The target was a general stress protein from Rhodothermales.

Target sequence: MASVTELKTQDDVDAMLKASHDGPVALLKHSVACPISARGQEQFVGLEGEGDPKLYAVVVQYARELSGYIAETLDVQHETPQAIILKDGEPASVFNHHRIKTADLREAAQNAA

Starting minibinder: MTIRLLIISFEEKLREGEGYSHSFVFEALAAYSEELGLSERDVARFIAENRKEKDKLKLLRKGIRFLKERQ

This is the structural model for those sequences.
Amino acid sequence: MASVTELKTQDDVDAMLKASHDGPVALLKHSVACPISARGQEQFVGLEGEGDPKLYAVVVQYARELSGYIAETLDVQHETPQAIILKDGEPASVFNHHRIKTADLREAAQNAA
Amino acid sequence: MTIRLLIISFEEKLREGEGYSHSFVFEALAAYSEELGLSERDVARFIAENRKEKDKLKLLRKGIRFLKERQ
């Protein structure tokens, strides 16, 4: 079962970015009320293998200011659901909506390592 | 995914006013068309008729109407 760290503060985001220097990490921005987000979340949490990145998430309905901070900090247009592979504090790959697939996320993380 | 669930997803984007691009409706219809049993011709026609539309909110409303007519 994949462990996902929920981001609630700017310090949480900064800690995630710092952690991305030790290896690629994955961030999901998602909505609890949207079926497309639910499918994206199912794919995201499929990253449960030993070689898969650490998983982080933000629920955009509860953290709109934080979601904006993330978009501004990473220079990535906000979309929901959105999965971002991060390495060395930078976005390596971005997957929006139906394009969030476990296999593609895993490949992107491996390529960023 | 069902037609009803896709309508719910489009309606959430309408309410939020953000979190999607101009191509969202077109990409979602194309991605889910086979699963939903939508006519490929109908989807292609929708995209061709609406691809010049610049107003994302109008596209969402048209997409919702397109789906409701096919329930």
């Amino acid at each position: 079962m994949a462990s996902v760290t929920e981001l609630k503060t700017q310090d949480d985001v900064d800690a995630m970015l710092k952690a991305s220097h030790d290896g690629p990490v994955a961030l999901l921005k998602h909505s609890v009320a949207c079926p497309i987000s639910a499918r994206g979340q199912e794919q995201f949490v499929g990253l449960e293998g030993e070689g898969d990145p650490k998983l982080y998430a933000v629920v955009v309905q509860y953290a709109r200011e934080l979601s904006g901070y993330i978009a501004e900090t990473l220079d990535v247009q906000h979309e929901t659901p959105q999965a971002i592979i991060l390495k060395d504090g930078e976005p390596a790959s971005v997957f929006n909506h139906h394009r969030i697939k476990t296999a593609d996320l895993r490949e992107a993380a491996q390529n960023a390592a | 995914m069902t037609i009803r669930l896709l309508i719910i997803s489009f309606e959430e984007k309408l309410r939020e006013g953000e979190g999607y691009s101009h191509s969202f409706v077109f990409e979602a219809l194309a991605a889910y068309s086979e699963e939903l049993g939508l006519s490929e011709r109908d989807v292609a026609r929708f995209i061709a008729e609406n691809r010049k539309e610049k107003d994302k909110l109008k596209l969402l409303r048209k997409g919702i109407r397109f789906l409701k007519e096919r329930q």

The structures and binding effects described here may be plausible, but all were computed and none was measured.

The first trial, Y32M, weakened the modelled interaction. In the starting binder, Y32 on helix 2 lay against the target's I36 and H98, and with methionine there the binder could not be placed reliably. A flexible chain was probably a poor substitute for a broad, rigid ring between those residues.

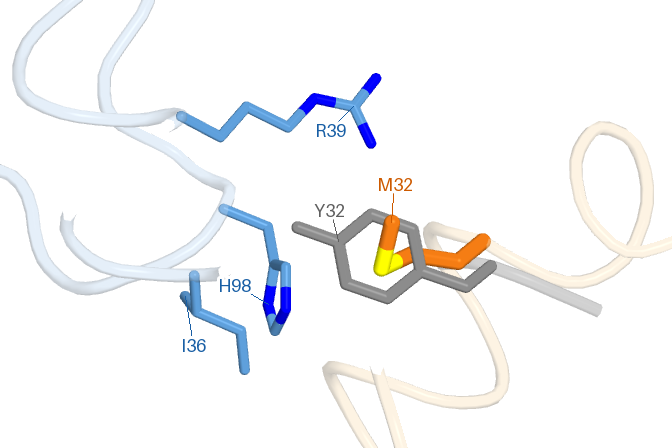
Y32M beside target I36, R39 and H98, with the old side chain in gray, the new one in orange and target residues in blue. Each close-up shows one of several predicted models, with close polar atoms joined by dashes; only those that persist from model to model count as bonds in the text.

S9D and S21D together also scored below the starting design. S9, on helix 1, had rested on target I36 and hydrogen-bonded to its backbone, while the loop residue S21 only grazed target E79. No dependable pose emerged. A carboxylate may have suited neither the close fit at I36 nor the neighborhood of an acidic residue.

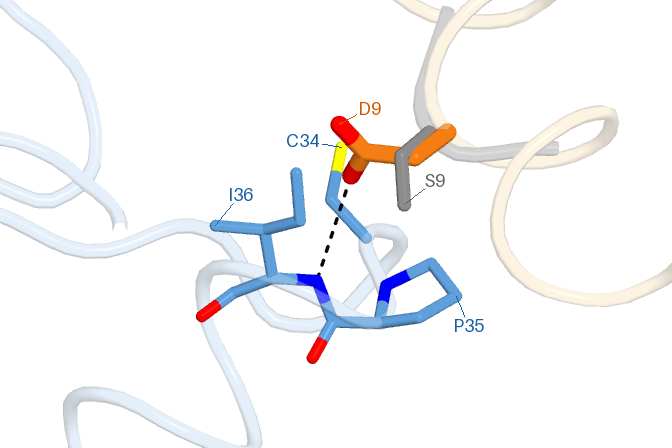
S9D with target C34, P35 and I36.

Combining L5V, K13L and F24E was predicted to destabilize the complex severely. L5 had contacted target P35, K13 had donated a hydrogen bond to the backbone of target T80, and F24 had covered target I36 and H97. The variant's placement was uncertain. Losing the donor and putting a charge against isoleucine were both plausible costs, though the trial did not separate them.

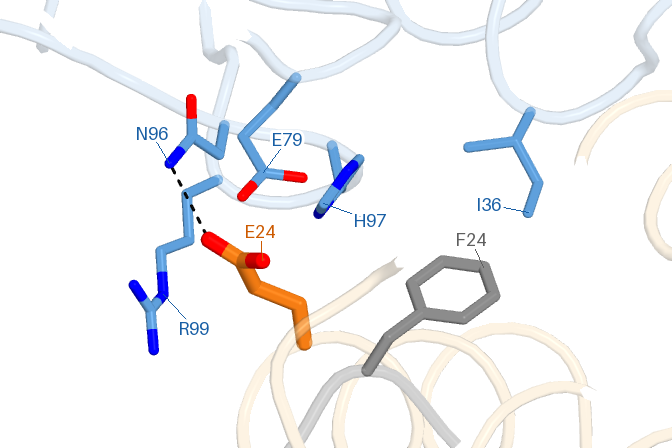
F24E among target I36, E79, N96, H97 and R99.

With L5D, E12Y and A31G, the modelled interaction became much stronger. On helix 1, Y12 gave up the glutamate's hydrogen bond to target S31 and instead lay across target S31, A33 and C34, while D5 kept the contact with target P35. On helix 2, G31 retained only a trace of the alanine's contact with target H98. An aromatic ring covering small loop residues was an attractive explanation, but no mutation was tested alone. All three were carried forward in what became the current lead.

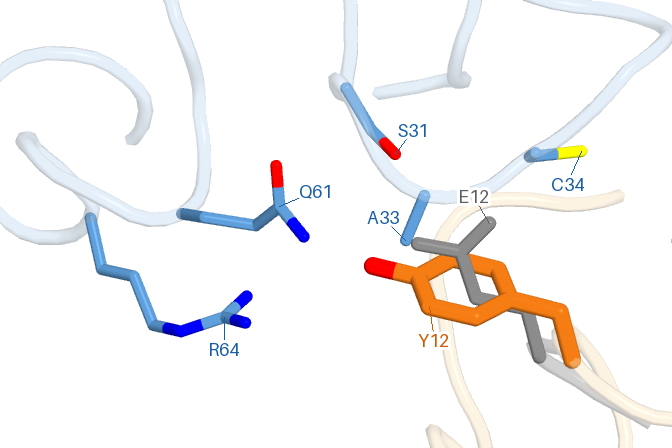
E12Y with target S31, A33, C34, Q61 and R64.

The next trial, D5M with Y12T, scored below the current lead. M5 still met target P35, but T12 hardly reached target A33 and C34, and the binder's M1 lost its contact with target R39. This supported the idea that position 12 benefited from a large side chain, although D5M may have contributed.

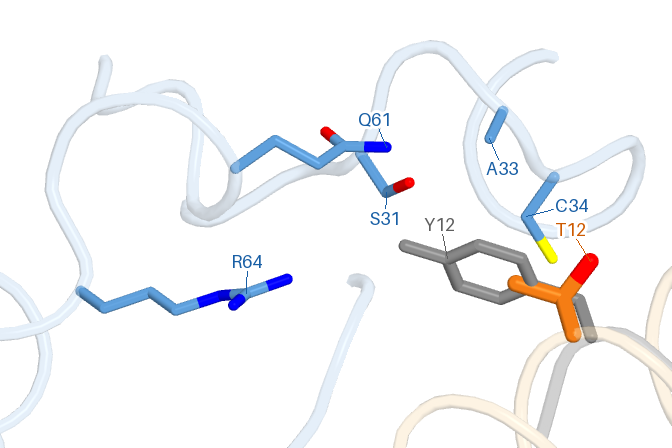
Y12T with target S31, A33, C34, Q61 and R64.

R45E left the predicted interaction essentially unchanged. Neither residue at this helix 3 position made a lasting contact with the target, which probably explained why a charge reversal mattered so little. It was not kept.

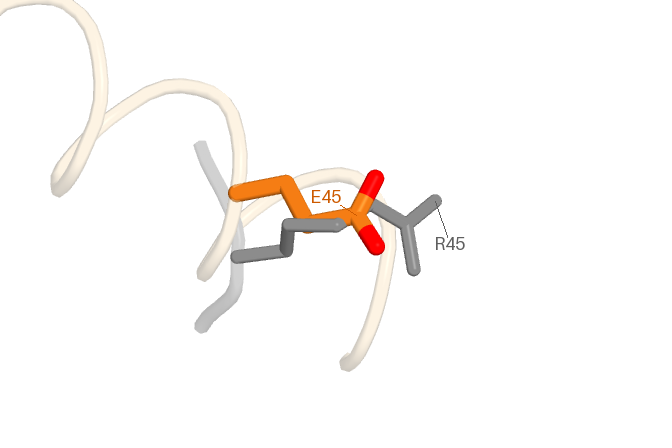
R45E, with no target residue near enough to draw.

M1Y paired with K13T made the modelled interaction much weaker. The binder's N-terminal methionine had leaned on target I36 and R39, and K13 had bonded to the backbone of target T80. Threonine was probably too short to reach that backbone, and tyrosine may have fitted poorly, but there was no trustworthy pose in which to check either idea.

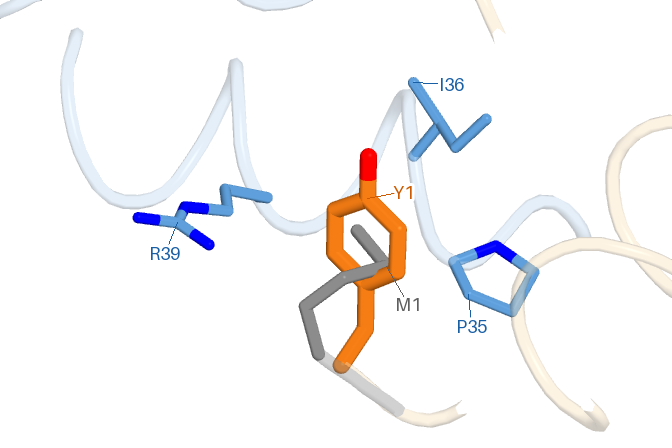
M1Y near target P35, I36 and R39.

On its own, A28T was predicted to stabilize the complex, and it joined the current lead. The alanine, on helix 2, had just brushed target H98, whereas threonine brushed target I36 as well. Meanwhile the binder's L6 and Y32 lost their packing against I36. A slightly larger side chain may have filled some spare room, but the contacts did not clearly account for the gain.

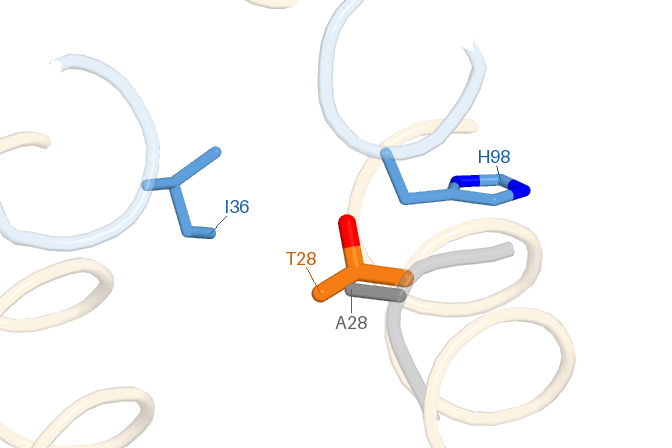
A28T beside target I36 and H98.

G19N scored far below the current lead. This glycine, in the loop after helix 1, had made a backbone-to-backbone hydrogen bond with target T80, while asparagine only skimmed target H78, E79 and T80. The binder's E16 and E18 also lost their salt bridges to target R64, despite new packing of E18 on target T80 and L6 on target I36. Glycine probably allowed a loop shape that aligned the backbone and the acidic side chains together.

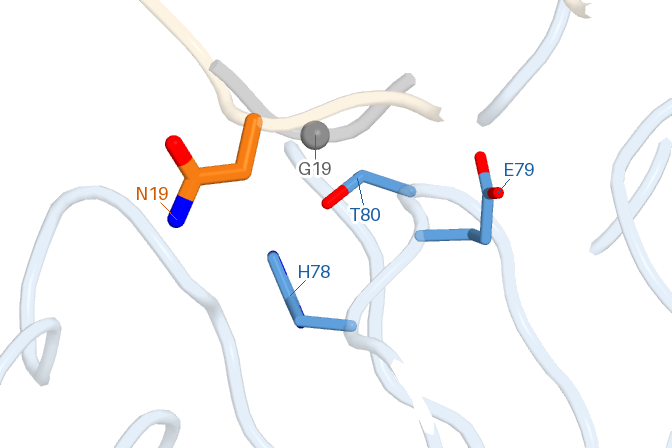
G19N alongside target H78, E79 and T80.

A30K and L36V together strengthened the modelled interaction, and both entered the current lead. Neither helix 2 position touched the target consistently, before or after, but the binder's L6 and Y32 regained their packing against target I36. The effect looked indirect, perhaps a small adjustment in how the helices sat, and could not be assigned to either mutation.

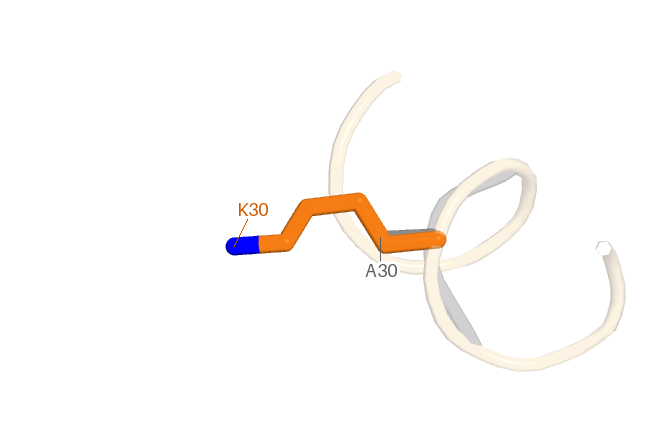
A30K, with no target residue close enough to show.

For E27K, the prediction was a strongly destabilized complex. E27, on helix 2, touched target H98 and R99 only lightly in the current lead, although it had formed a salt bridge with R99 in the starting design. The lysine variant had no well-defined binding mode. Replacing an attraction to the arginine with repulsion was a likely cause.

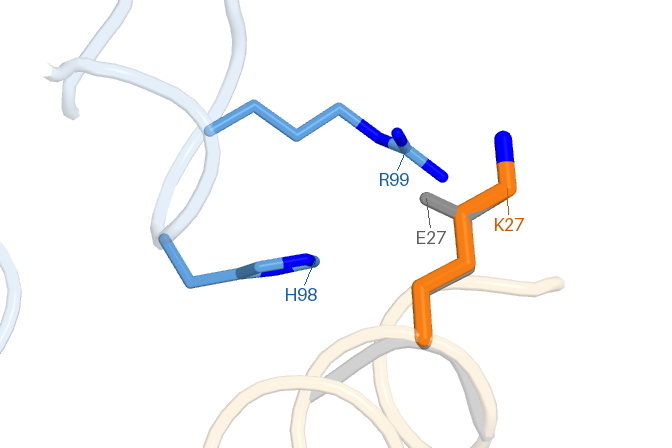
E27K, laid onto the earlier design's pose, with target H98 and R99.

Farther along helix 2, E35K greatly weakened the modelled interaction. The glutamate's salt bridge with target R39 gave way to a lysine close to that same arginine, and the binder's M1 slipped off target P35. Like charges facing each other offered a straightforward explanation.

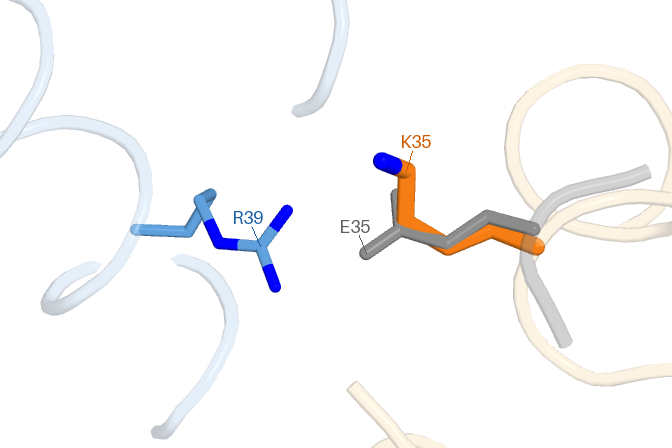
E35K next to target R39.

The combination of S9T, E27V and E35W scored far below the current lead. It altered the serine that fitted against target C34 and I36 and bonded to the I36 backbone, and it removed the negative charges near target R99 and R39. The binder could no longer be positioned with confidence, and any of these changes might have been responsible.

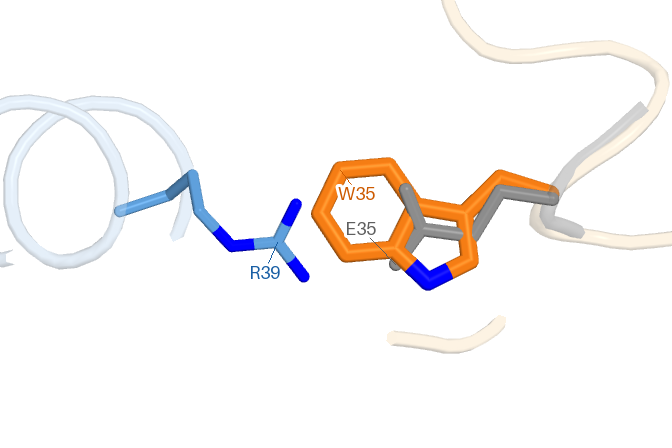
E35W, superimposed on the earlier design's pose, with target R39.

D5W, S21Q and E35D were together predicted to destabilize the complex markedly. W5 spread beyond target P35 onto I36 and R39, and Q21 exchanged the serine's hydrogen bond to target E79 for one to target Q77, packing against both. The binder's K13 also gained a hydrogen bond to target T80. However, D35 made no steady contact, binder M1 left target P35 and I36, and binder L6 left I36 too. Aspartate seemed too short to reach R39, and the tryptophan may have displaced its neighbors.

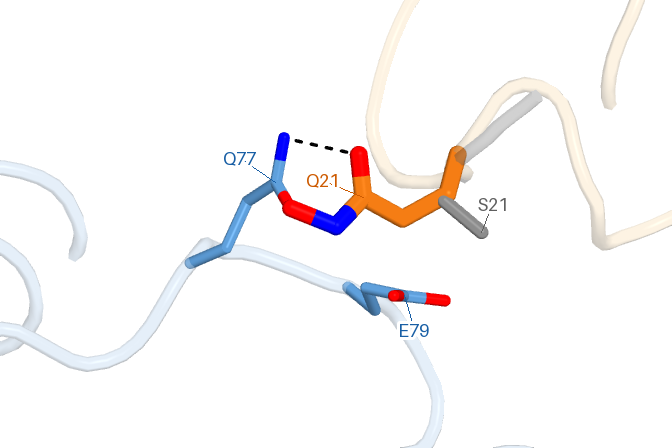
S21Q with target Q77 and E79.

With E27Y alone, the modelled interaction was much weaker. Tyrosine kept a glancing contact with target H98 but none with R99. So small a change in contacts hardly explained the size of the effect. Still, lysine, valine and tyrosine had all removed the negative charge at this position, suggesting that attraction to R99 mattered even without a persistent salt bridge.

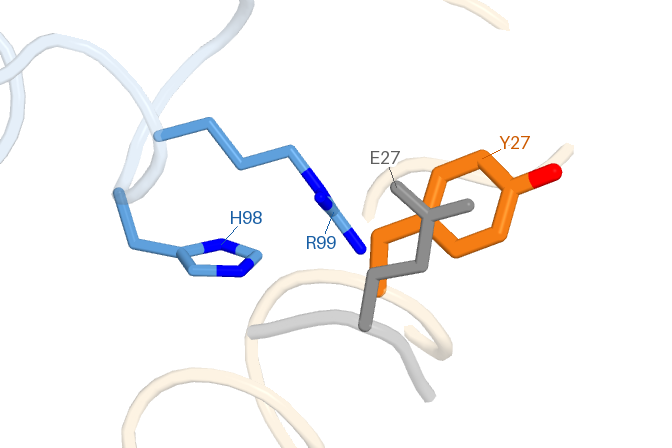
E27Y near target H98 and R99.

A trial of D5E with S9E scored below the current lead. E5 stayed on target P35, and E9 preserved the contacts with target C34 and I36, including the hydrogen bond to the backbone. The losses lay nearby, where binder L6 came away from target I36 and binder Y12 from target S31. The longer side chains may have nudged helix 1 out of its close fit.

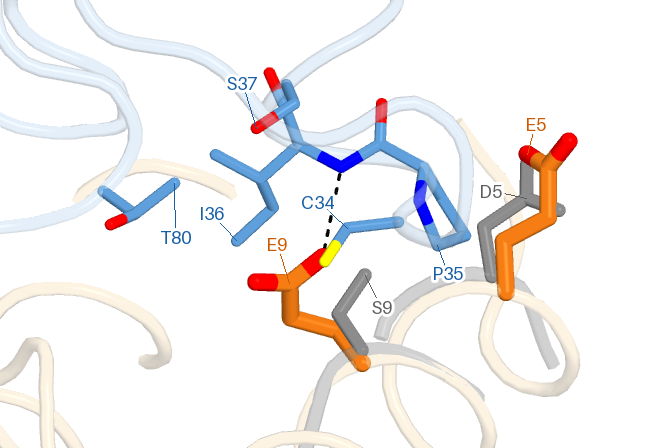
S9E and D5E with target C34, P35, I36, S37 and T80.

Introducing D5E, T28M and R41K weakened the modelled interaction sharply. E5 again met target P35, and position 41, on helix 3, still had no stable contact. M28 packed against target I36, H97 and H98, and binder K13 gained a hydrogen bond to target T80, but binder Y32 lost its hold on I36. Crowding by methionine was possible, though Y32 had lost the same contact when A28T helped, so the contacts left this result unexplained.

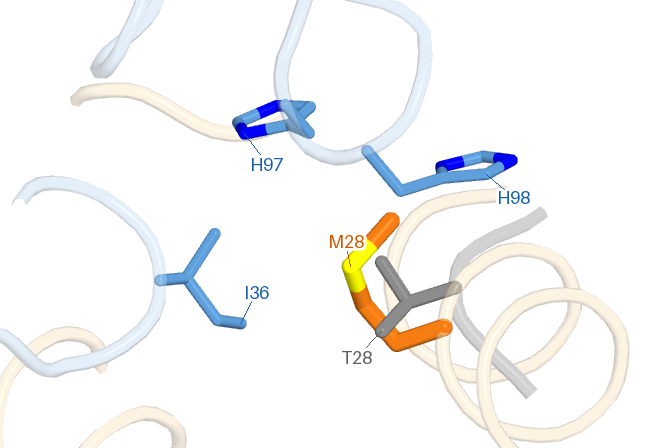
T28M with target I36, H97 and H98.

The best design overall therefore carried L5D, E12Y, A28T, A30K, A31G and L36V. It scored far above the starting design, and its interface was predicted with confidence.

Final minibinder: MTIRDLIISFEYKLREGEGYSHSFVFETLKGYSEEVGLSERDVARFIAENRKEKDKLKLLRKGIRFLKERQ

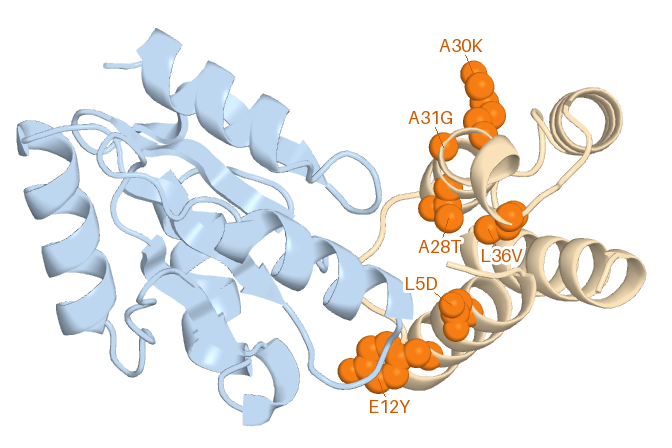
The whole final complex, with the target in pale blue, the binder in pale orange and the side chains that differ from the start as orange spheres.

Overall, the predictions favored a binder that surrounded target P35 and I36 with nonpolar side chains, here M1, L6 and I8, while the rings of F24 and Y32 linked I36 to target H97 and H98. They preferred a small hydrogen-bonding serine at binder position 9 and threonine over alanine at 28. Tyrosine at 12 appeared to suit target S31, A33 and C34, although that evidence came from combined mutations. Every residue seen at binder position 5 in a reliable pose reached P35, with aspartate in the best design.

Around that center, the favored designs held the backbone of target T80 through K13 and G19, and faced the target's arginines with glutamates: E16 and E18 for R64, E35 for R39, and E27 near R99. The predictions argued against replacing the binder's G19 or Y32, against removing or reversing the charge at 27 or 35, and, less directly, against shortening E35 or K13 or enlarging S9. Bulky residues at binder positions 5 and 28 also called for caution, since they added contacts in designs whose predicted binding was much weaker.